User: The surface this nanobody covers is a pair of helical stretches and the loop between them, on a DUF6993 domain-containing protein from Micrococcaceae.

Target sequence: MATTSAVESTLKTLAAGNPKPDRETLRAALVSAGIPEANVEVSVSRTPTGLEVDAMEAAALAGESCVMGQIRDGGVVVTVLPVLATGKCFVGDSR

Starting nanobody: EVQLVESGGGVVQPGGSLRLSCVASRITSSLAFLAWYRQTPGNQRDWLATIIKKDYADYADSVKGRFTVSRDNAKNTVYLQMNSLRPEDTALYYCRDLDGDYWGQGTLVTVSS

This is the structural model for those sequences.
């Protein structure tokens, strides 16, 4: 799936330089890879204490699917999930 | 395959400024992700900044506020403006195409009195 490859490649490229890119950097990178800006969502998750960023998360809307990408210590993981009933990939502000 | 050539390095006094250039040629695809790194002897190359497309840039904390990345797409050139230089900025500076994993040859910056 071309969107899956684009998301995976993009996140690996960013993590090679800066392993914790901020939300706007994630968004800019995915848009630069050809994903329409309206189809990009970004989020972060934090450790249980909330003091440190645990993972950087991004999603690309592709038809009725969301290509979910996560940057976490040690790598990038990409998963495809159905789009939410809201038409979005993330449930509100996840932190 | 892209070729990257850095230039603009030299000797400068502490507090001074330099502007480095990275000229890209043999471009067969987008150069959407270009980055600057530096390296001192015996150490890994340190990431400094990434420029995405025309003007979006992200910076390492060590250079935020002192270094600025920009590009001129008409000239296929990325710039690193370095201000308020310090002796610890002495290094070999590289540009890198992050997508293709191509590096330039480097340009030397020496900050000394």

How does the binder sit there?

Model: With each chain numbered sequentially, the binder's F33 in CDR1 lies against target T13, L14 and A29, and framework W47 covers target G17 and N18. In CDR2, I52 meets target A29, K53 meets S32, Y56 hydrogen-bonds to D22 and T25, and D58 hydrogen-bonds to N18. L98 in CDR3 rests on target T13. All structures here are models, and every effect on binding is an estimate that no experiment has checked. Each design is compared with its parent, the best one so far.

User: What does I52V do?

Model: Computed binding goes down sharply. The binder's I52 rests on target A29, and with valine the complex has no reliable placement. Valine keeps the branched shape but is a carbon shorter, so it may fail to reach the small alanine. The starting design stays the parent.

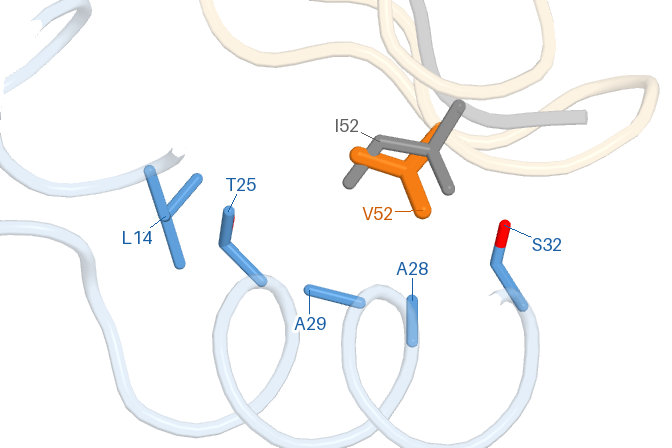
I52V is shown near target L14, T25, A28, A29 and S32, with the old side chain gray, the new one orange and target residues blue. These views use one predicted model apiece and draw its polar contacts as dashes; the text follows the consensus of the predictions, so the two can differ.

User: What about I52M/D58S/D99K?

Model: This combination is predicted to improve binding, and it becomes the parent. M52 keeps the contact with target A29. S58 still touches target T25, giving up the hydrogen bond to N18 but also removing a negative charge near D22. Position 99 in CDR3 only grazes target T13, as either aspartate or lysine, and the binder's Y56 loses its hold on T25. This design alone cannot show which change brings the gain.

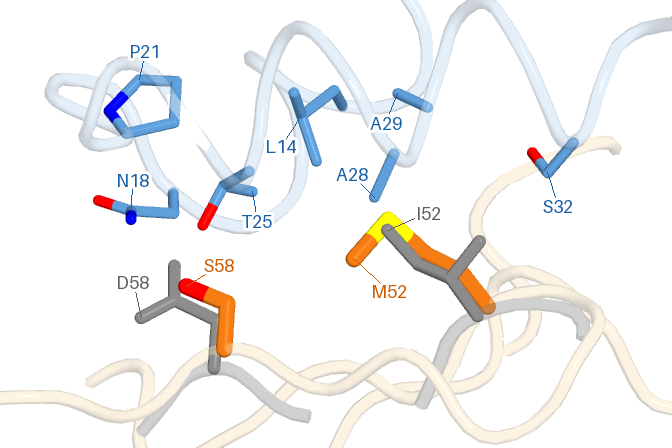
I52M and D58S are shown with target L14, N18, P21, T25, A28, A29 and S32.

User: And A32V in CDR1?

Model: Computed binding is essentially unchanged. Neither alanine nor valine at this binder position makes lasting contact with the target. Elsewhere, binder F33 and K53 pick up target S32, and binder K54 forms a salt bridge with target E37, while binder R96 loses a hydrogen bond to the backbone of target A16. These shifts bring no net benefit, and the change is dropped.

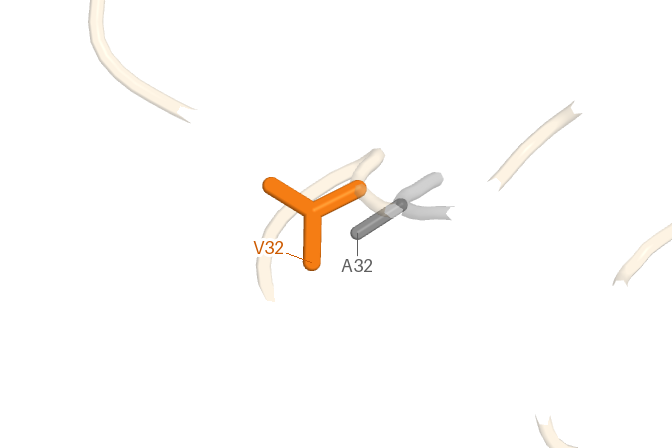
A32V is shown with no target residue close enough to be drawn.

User: What happens with S58D?

Model: It is predicted to strengthen binding greatly. Where serine only touches target T25, the restored aspartate lies against both N18 and T25 and hydrogen-bonds to N18, whose amide is a natural partner for a carboxylate. Binder Y56 regains a hydrogen bond to T25, and binder F33 and K53 engage target S32. The earlier combination therefore seems to have gained despite its serine. The new parent carries I52M/D99K.

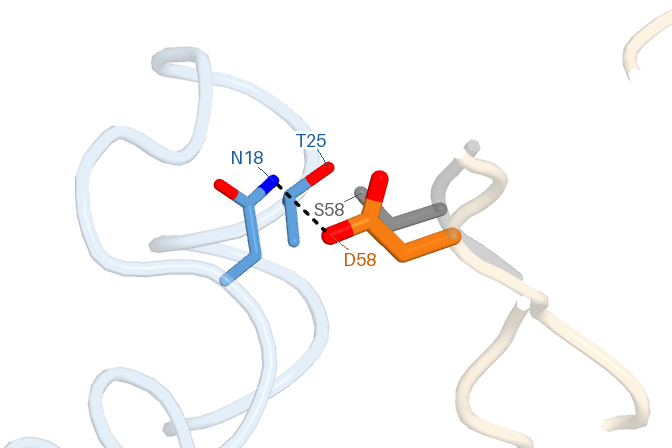
S58D is shown with target N18 and T25.

User: How does R96E fare?

Model: It is a much poorer predicted binder, so the parent stands. R96 in CDR3 only brushes target A16, yet with glutamate no dependable complex emerges. So light a contact does not explain the loss, though reversing the charge might disturb the binder's loop or its electrostatic match with the target.

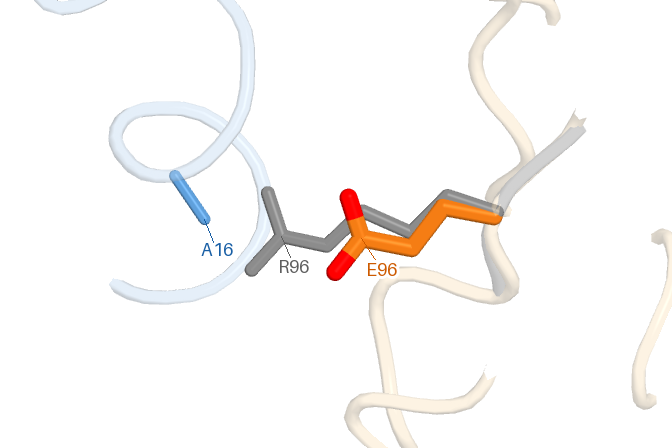
R96E, laid onto the parent's pose, is shown with target A16.

User: What about D58L?

Model: This is predicted to destabilize the complex severely, and it is not kept. The binder's aspartate hydrogen-bonds to target N18 and sits against T25, whereas the leucine design finds no settled pose. Leucine has a similar shape but cannot hydrogen-bond through its side chain, which suggests that filling this polar spot is not enough.

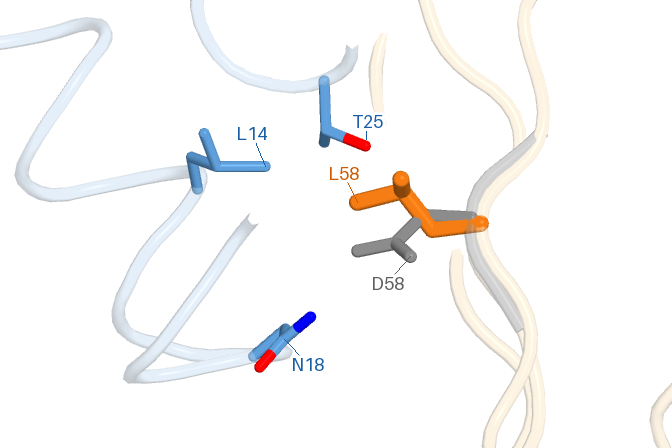
D58L, laid onto the parent's pose, is shown with target L14, N18 and T25.

User: What does M52I do?

Model: Computed binding goes up. Methionine touches target L14, A28 and A29, while isoleucine touches T25, A28 and A29 and hydrogen-bonds to S32 through its backbone. Binder F33 moves from target S32 to L14, and binder K53 loses its hydrogen bonds to S32. The stiffer, branched side chain may seat better on this helix. This design becomes the parent, leaving D99K as the only change from the start.

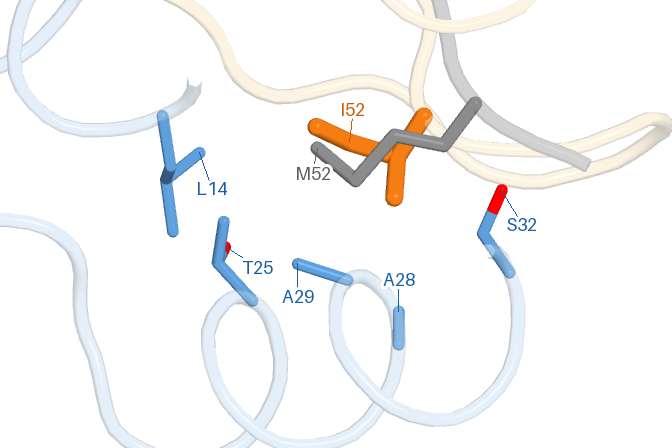
M52I is shown with target L14, T25, A28, A29 and S32.

User: And F33V?

Model: Predicted binding falls steeply, and the parent is retained. The binder's phenylalanine spans target T13, L14 and A29, joining the two helical stretches. With valine the models give no trustworthy arrangement, probably because it is too small to bridge them.

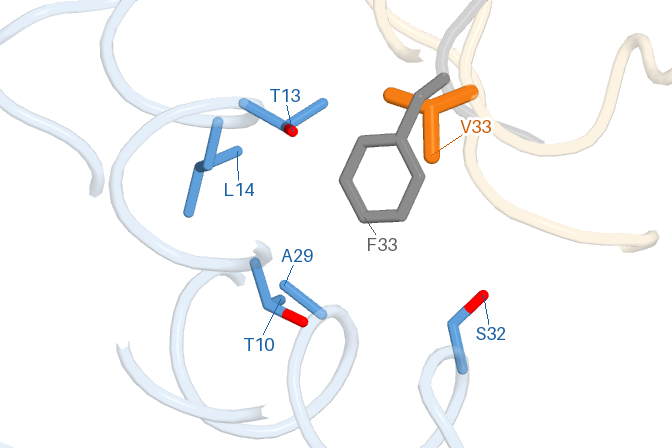
F33V, laid onto the parent's pose, is shown with target T10, T13, L14, A29 and S32.

User: What happens with I52N?

Model: It is predicted to impair binding heavily and is set aside. Isoleucine covers target T25, A28 and A29, but the asparagine design has no convincing pose. An amide would likely find few hydrogen-bond partners among those methyl groups. Together with the valine and methionine results, this suggests that both greasiness and shape matter here.

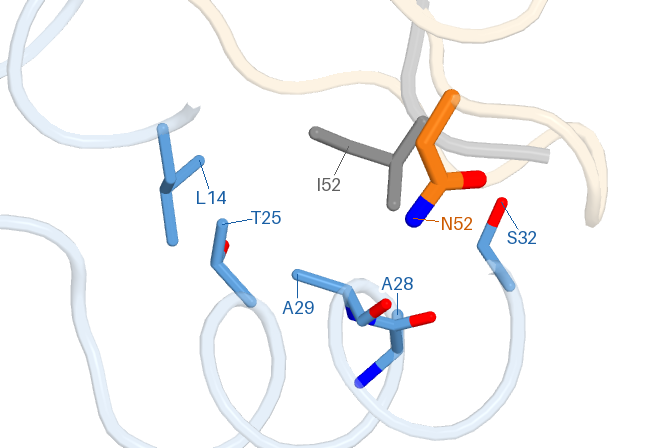
I52N, laid onto the parent's pose, is shown with target L14, T25, A28, A29 and S32.

User: How does L98K fare?

Model: Computed binding drops a long way, so leucine stays. In the parent, L98 lies over target A16 and G17. With lysine the binder adopts a different pose, in which this residue has no stable contact with the target. An alanine and a glycine offer no counter-charge, which may make the patch a poor home for lysine.

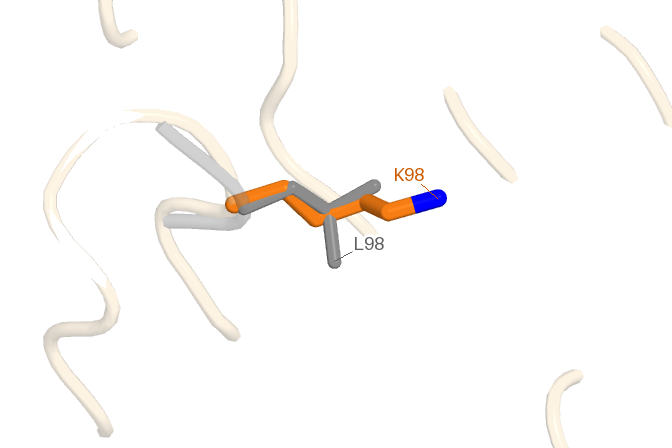
L98K is shown with the old binder laid onto the new pose and no target residue close enough to be drawn.

User: What about F33I/K54R/D58S?

Model: The result is a far poorer predicted binder, and none of the changes is carried forward. It replaces the ring that covers target T13, L14 and A29 and the aspartate that bonds to target N18, while binder K54 has no regular contact to lose. The new complex cannot be placed with confidence. Serine at 58 is already unfavorable in an earlier comparison, but the blame here cannot be divided.

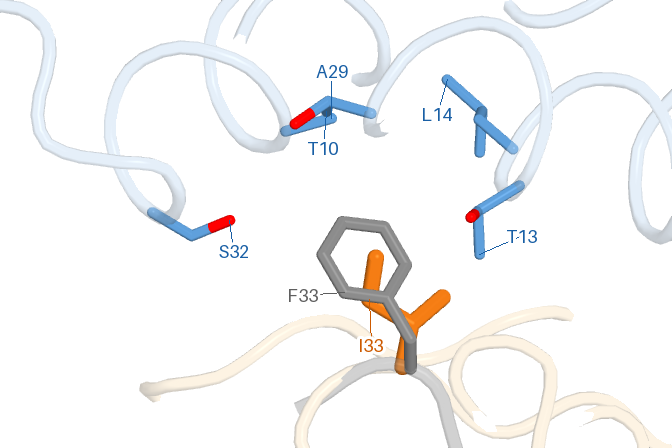
F33I is shown with target T10, T13, L14, A29 and S32.

User: What does Y56W do?

Model: It is predicted to weaken binding, so tyrosine stays. Both rings lie against target E24, T25 and A28, but only tyrosine hydrogen-bonds to the side chain and backbone of T25. Tryptophan preserves the packing and lacks the hydroxyl, so the lost bonds are the likely cost.

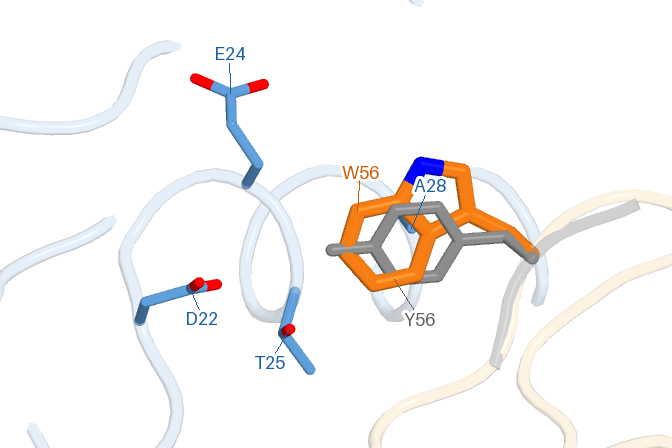
Y56W is shown with target D22, E24, T25 and A28.

User: And D58Y?

Model: Computed binding goes down by a wide margin, and the parent is unchanged. Aspartate fits against target N18 and T25, while the tyrosine design yields no reliable complex. Tyrosine can hydrogen-bond, but its hydroxyl sits beyond a bulky ring, probably too far out to reproduce the bond to N18.

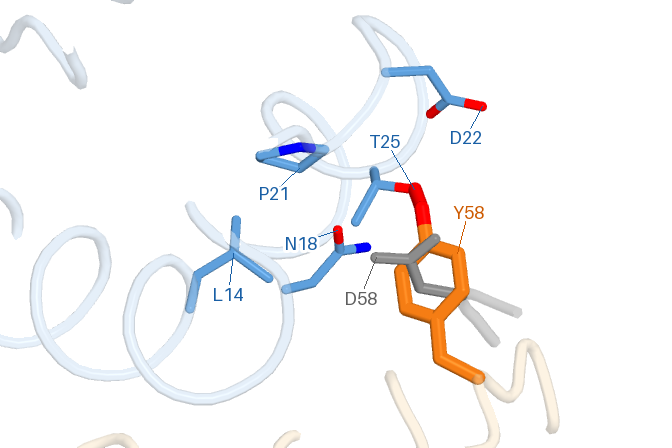
D58Y is shown with target L14, N18, P21, D22 and T25.

User: What happens with T50I?

Model: This is predicted to destabilize the complex strongly and is not adopted. T50 in CDR2 makes only glancing contact with target G17, and with isoleucine the pose becomes uncertain. The contacts do not account for this. Extra bulk or the missing hydroxyl might upset neighboring binder side chains.

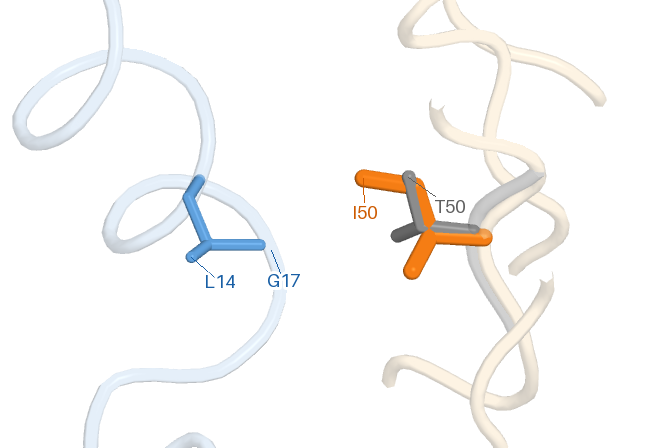
T50I, laid onto the parent's pose, is shown with target L14 and G17.

User: How does L98G fare?

Model: It is a poorer predicted binder, so the parent stands. Glycine gives up leucine's packing on target A16 and G17 and makes a backbone hydrogen bond to T13. Binder F33 slips from target L14 toward S32, and framework Y37 loses its hydrogen bond to the backbone of target A16. As with lysine, the result suggests that leucine's nonpolar cover helps hold this edge in place.

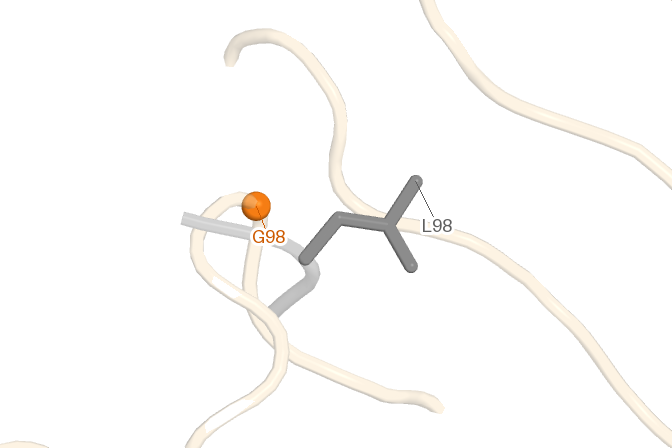
L98G is shown with the old binder laid onto the new pose and no target residue close enough to be drawn.

User: What about F33I/D58A/R96L?

Model: These changes are predicted to impair binding severely, and all are discarded. They remove the ring on target T13, L14 and A29, the hydrogen-bond partner of target N18, and the arginine that skims target A16. No credible pose remains. Other single changes at each of these positions are costly, so no one of them can be singled out.

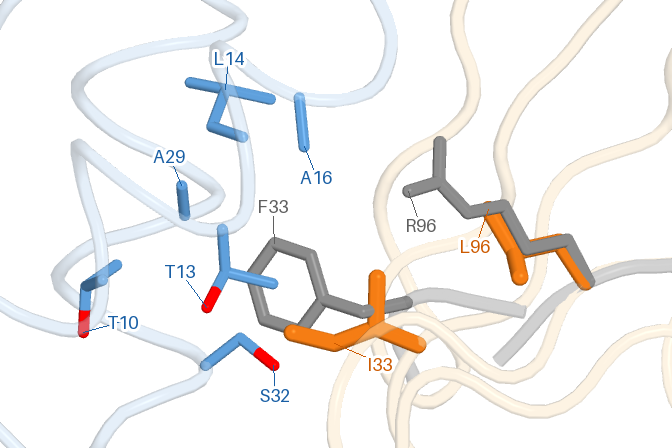
F33I and R96L, laid onto the parent's pose, are shown with target T10, T13, L14, A16, A29 and S32.

User: What does D58Q do?

Model: It is predicted to weaken binding greatly, and aspartate stays. Glutamine keeps a hydrogen bond to target N18, adds bonds to T25 and the backbone of D22, and packs against P21 and D22 in place of N18 and T25. Binder Y56 also bonds to target D22. However, binder Y37 shifts its bond from target A16 to G17, and binder L98 loses A16. The longer, neutral side chain may push the binder out of its preferred seat, so added hydrogen bonds need not mean better predicted binding.

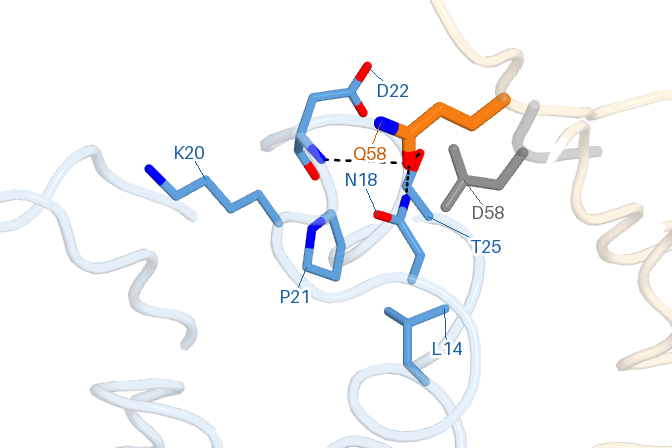
D58Q is shown with target L14, N18, K20, P21, D22 and T25.

User: Which design is best overall?

Model: It is the one obtained with M52I, which differs from the start only by D99K. It is a far better predicted binder than the start, with a confidently modeled interface. That comparison isolates D99K, although its faint contact with target T13 does not explain the gain. An effect on overall charge or CDR3 shape is possible.

Final sequence: EVQLVESGGGVVQPGGSLRLSCVASRITSSLAFLAWYRQTPGNQRDWLATIIKKDYADYADSVKGRFTVSRDNAKNTVYLQMNSLRPEDTALYYCRDLKGDYWGQGTLVTVSS

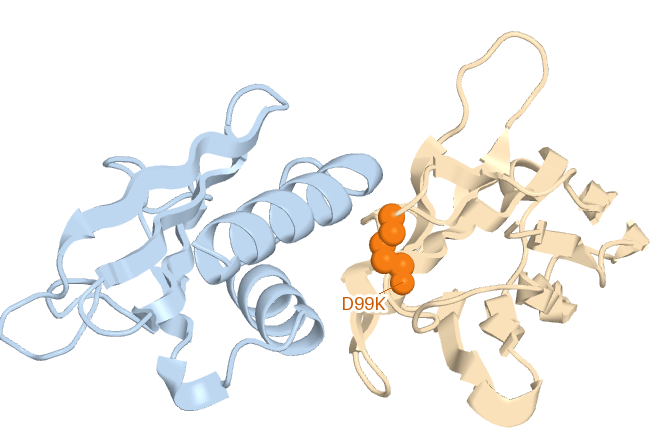
The whole final complex is shown with the target pale blue, the binder pale orange and the side chain that differs from the start as orange spheres.

User: So what does this target want from a binder?

Model: The predictions favor well-fitted nonpolar side chains on its helices: phenylalanine at binder position 33 across target T13, L14 and A29, isoleucine at 52 on T25, A28 and A29, and leucine at 98 over A16 and G17. They also favor precise polar partners, with tyrosine at 56 bonding to target T25 and aspartate at 58 to target N18. Framework Y37 and W47 complete the cover around target A16 to N18, though neither is varied.

Binder T50, R96 and K99 are favored despite their slight contacts. The predictions argue against shrinking the nonpolar anchors, placing polar or charged groups on the alanine-rich patches, putting an acid at 96 or 99, and trading the short aspartate at 58 for a neutral side chain, even one that offers more hydrogen bonds.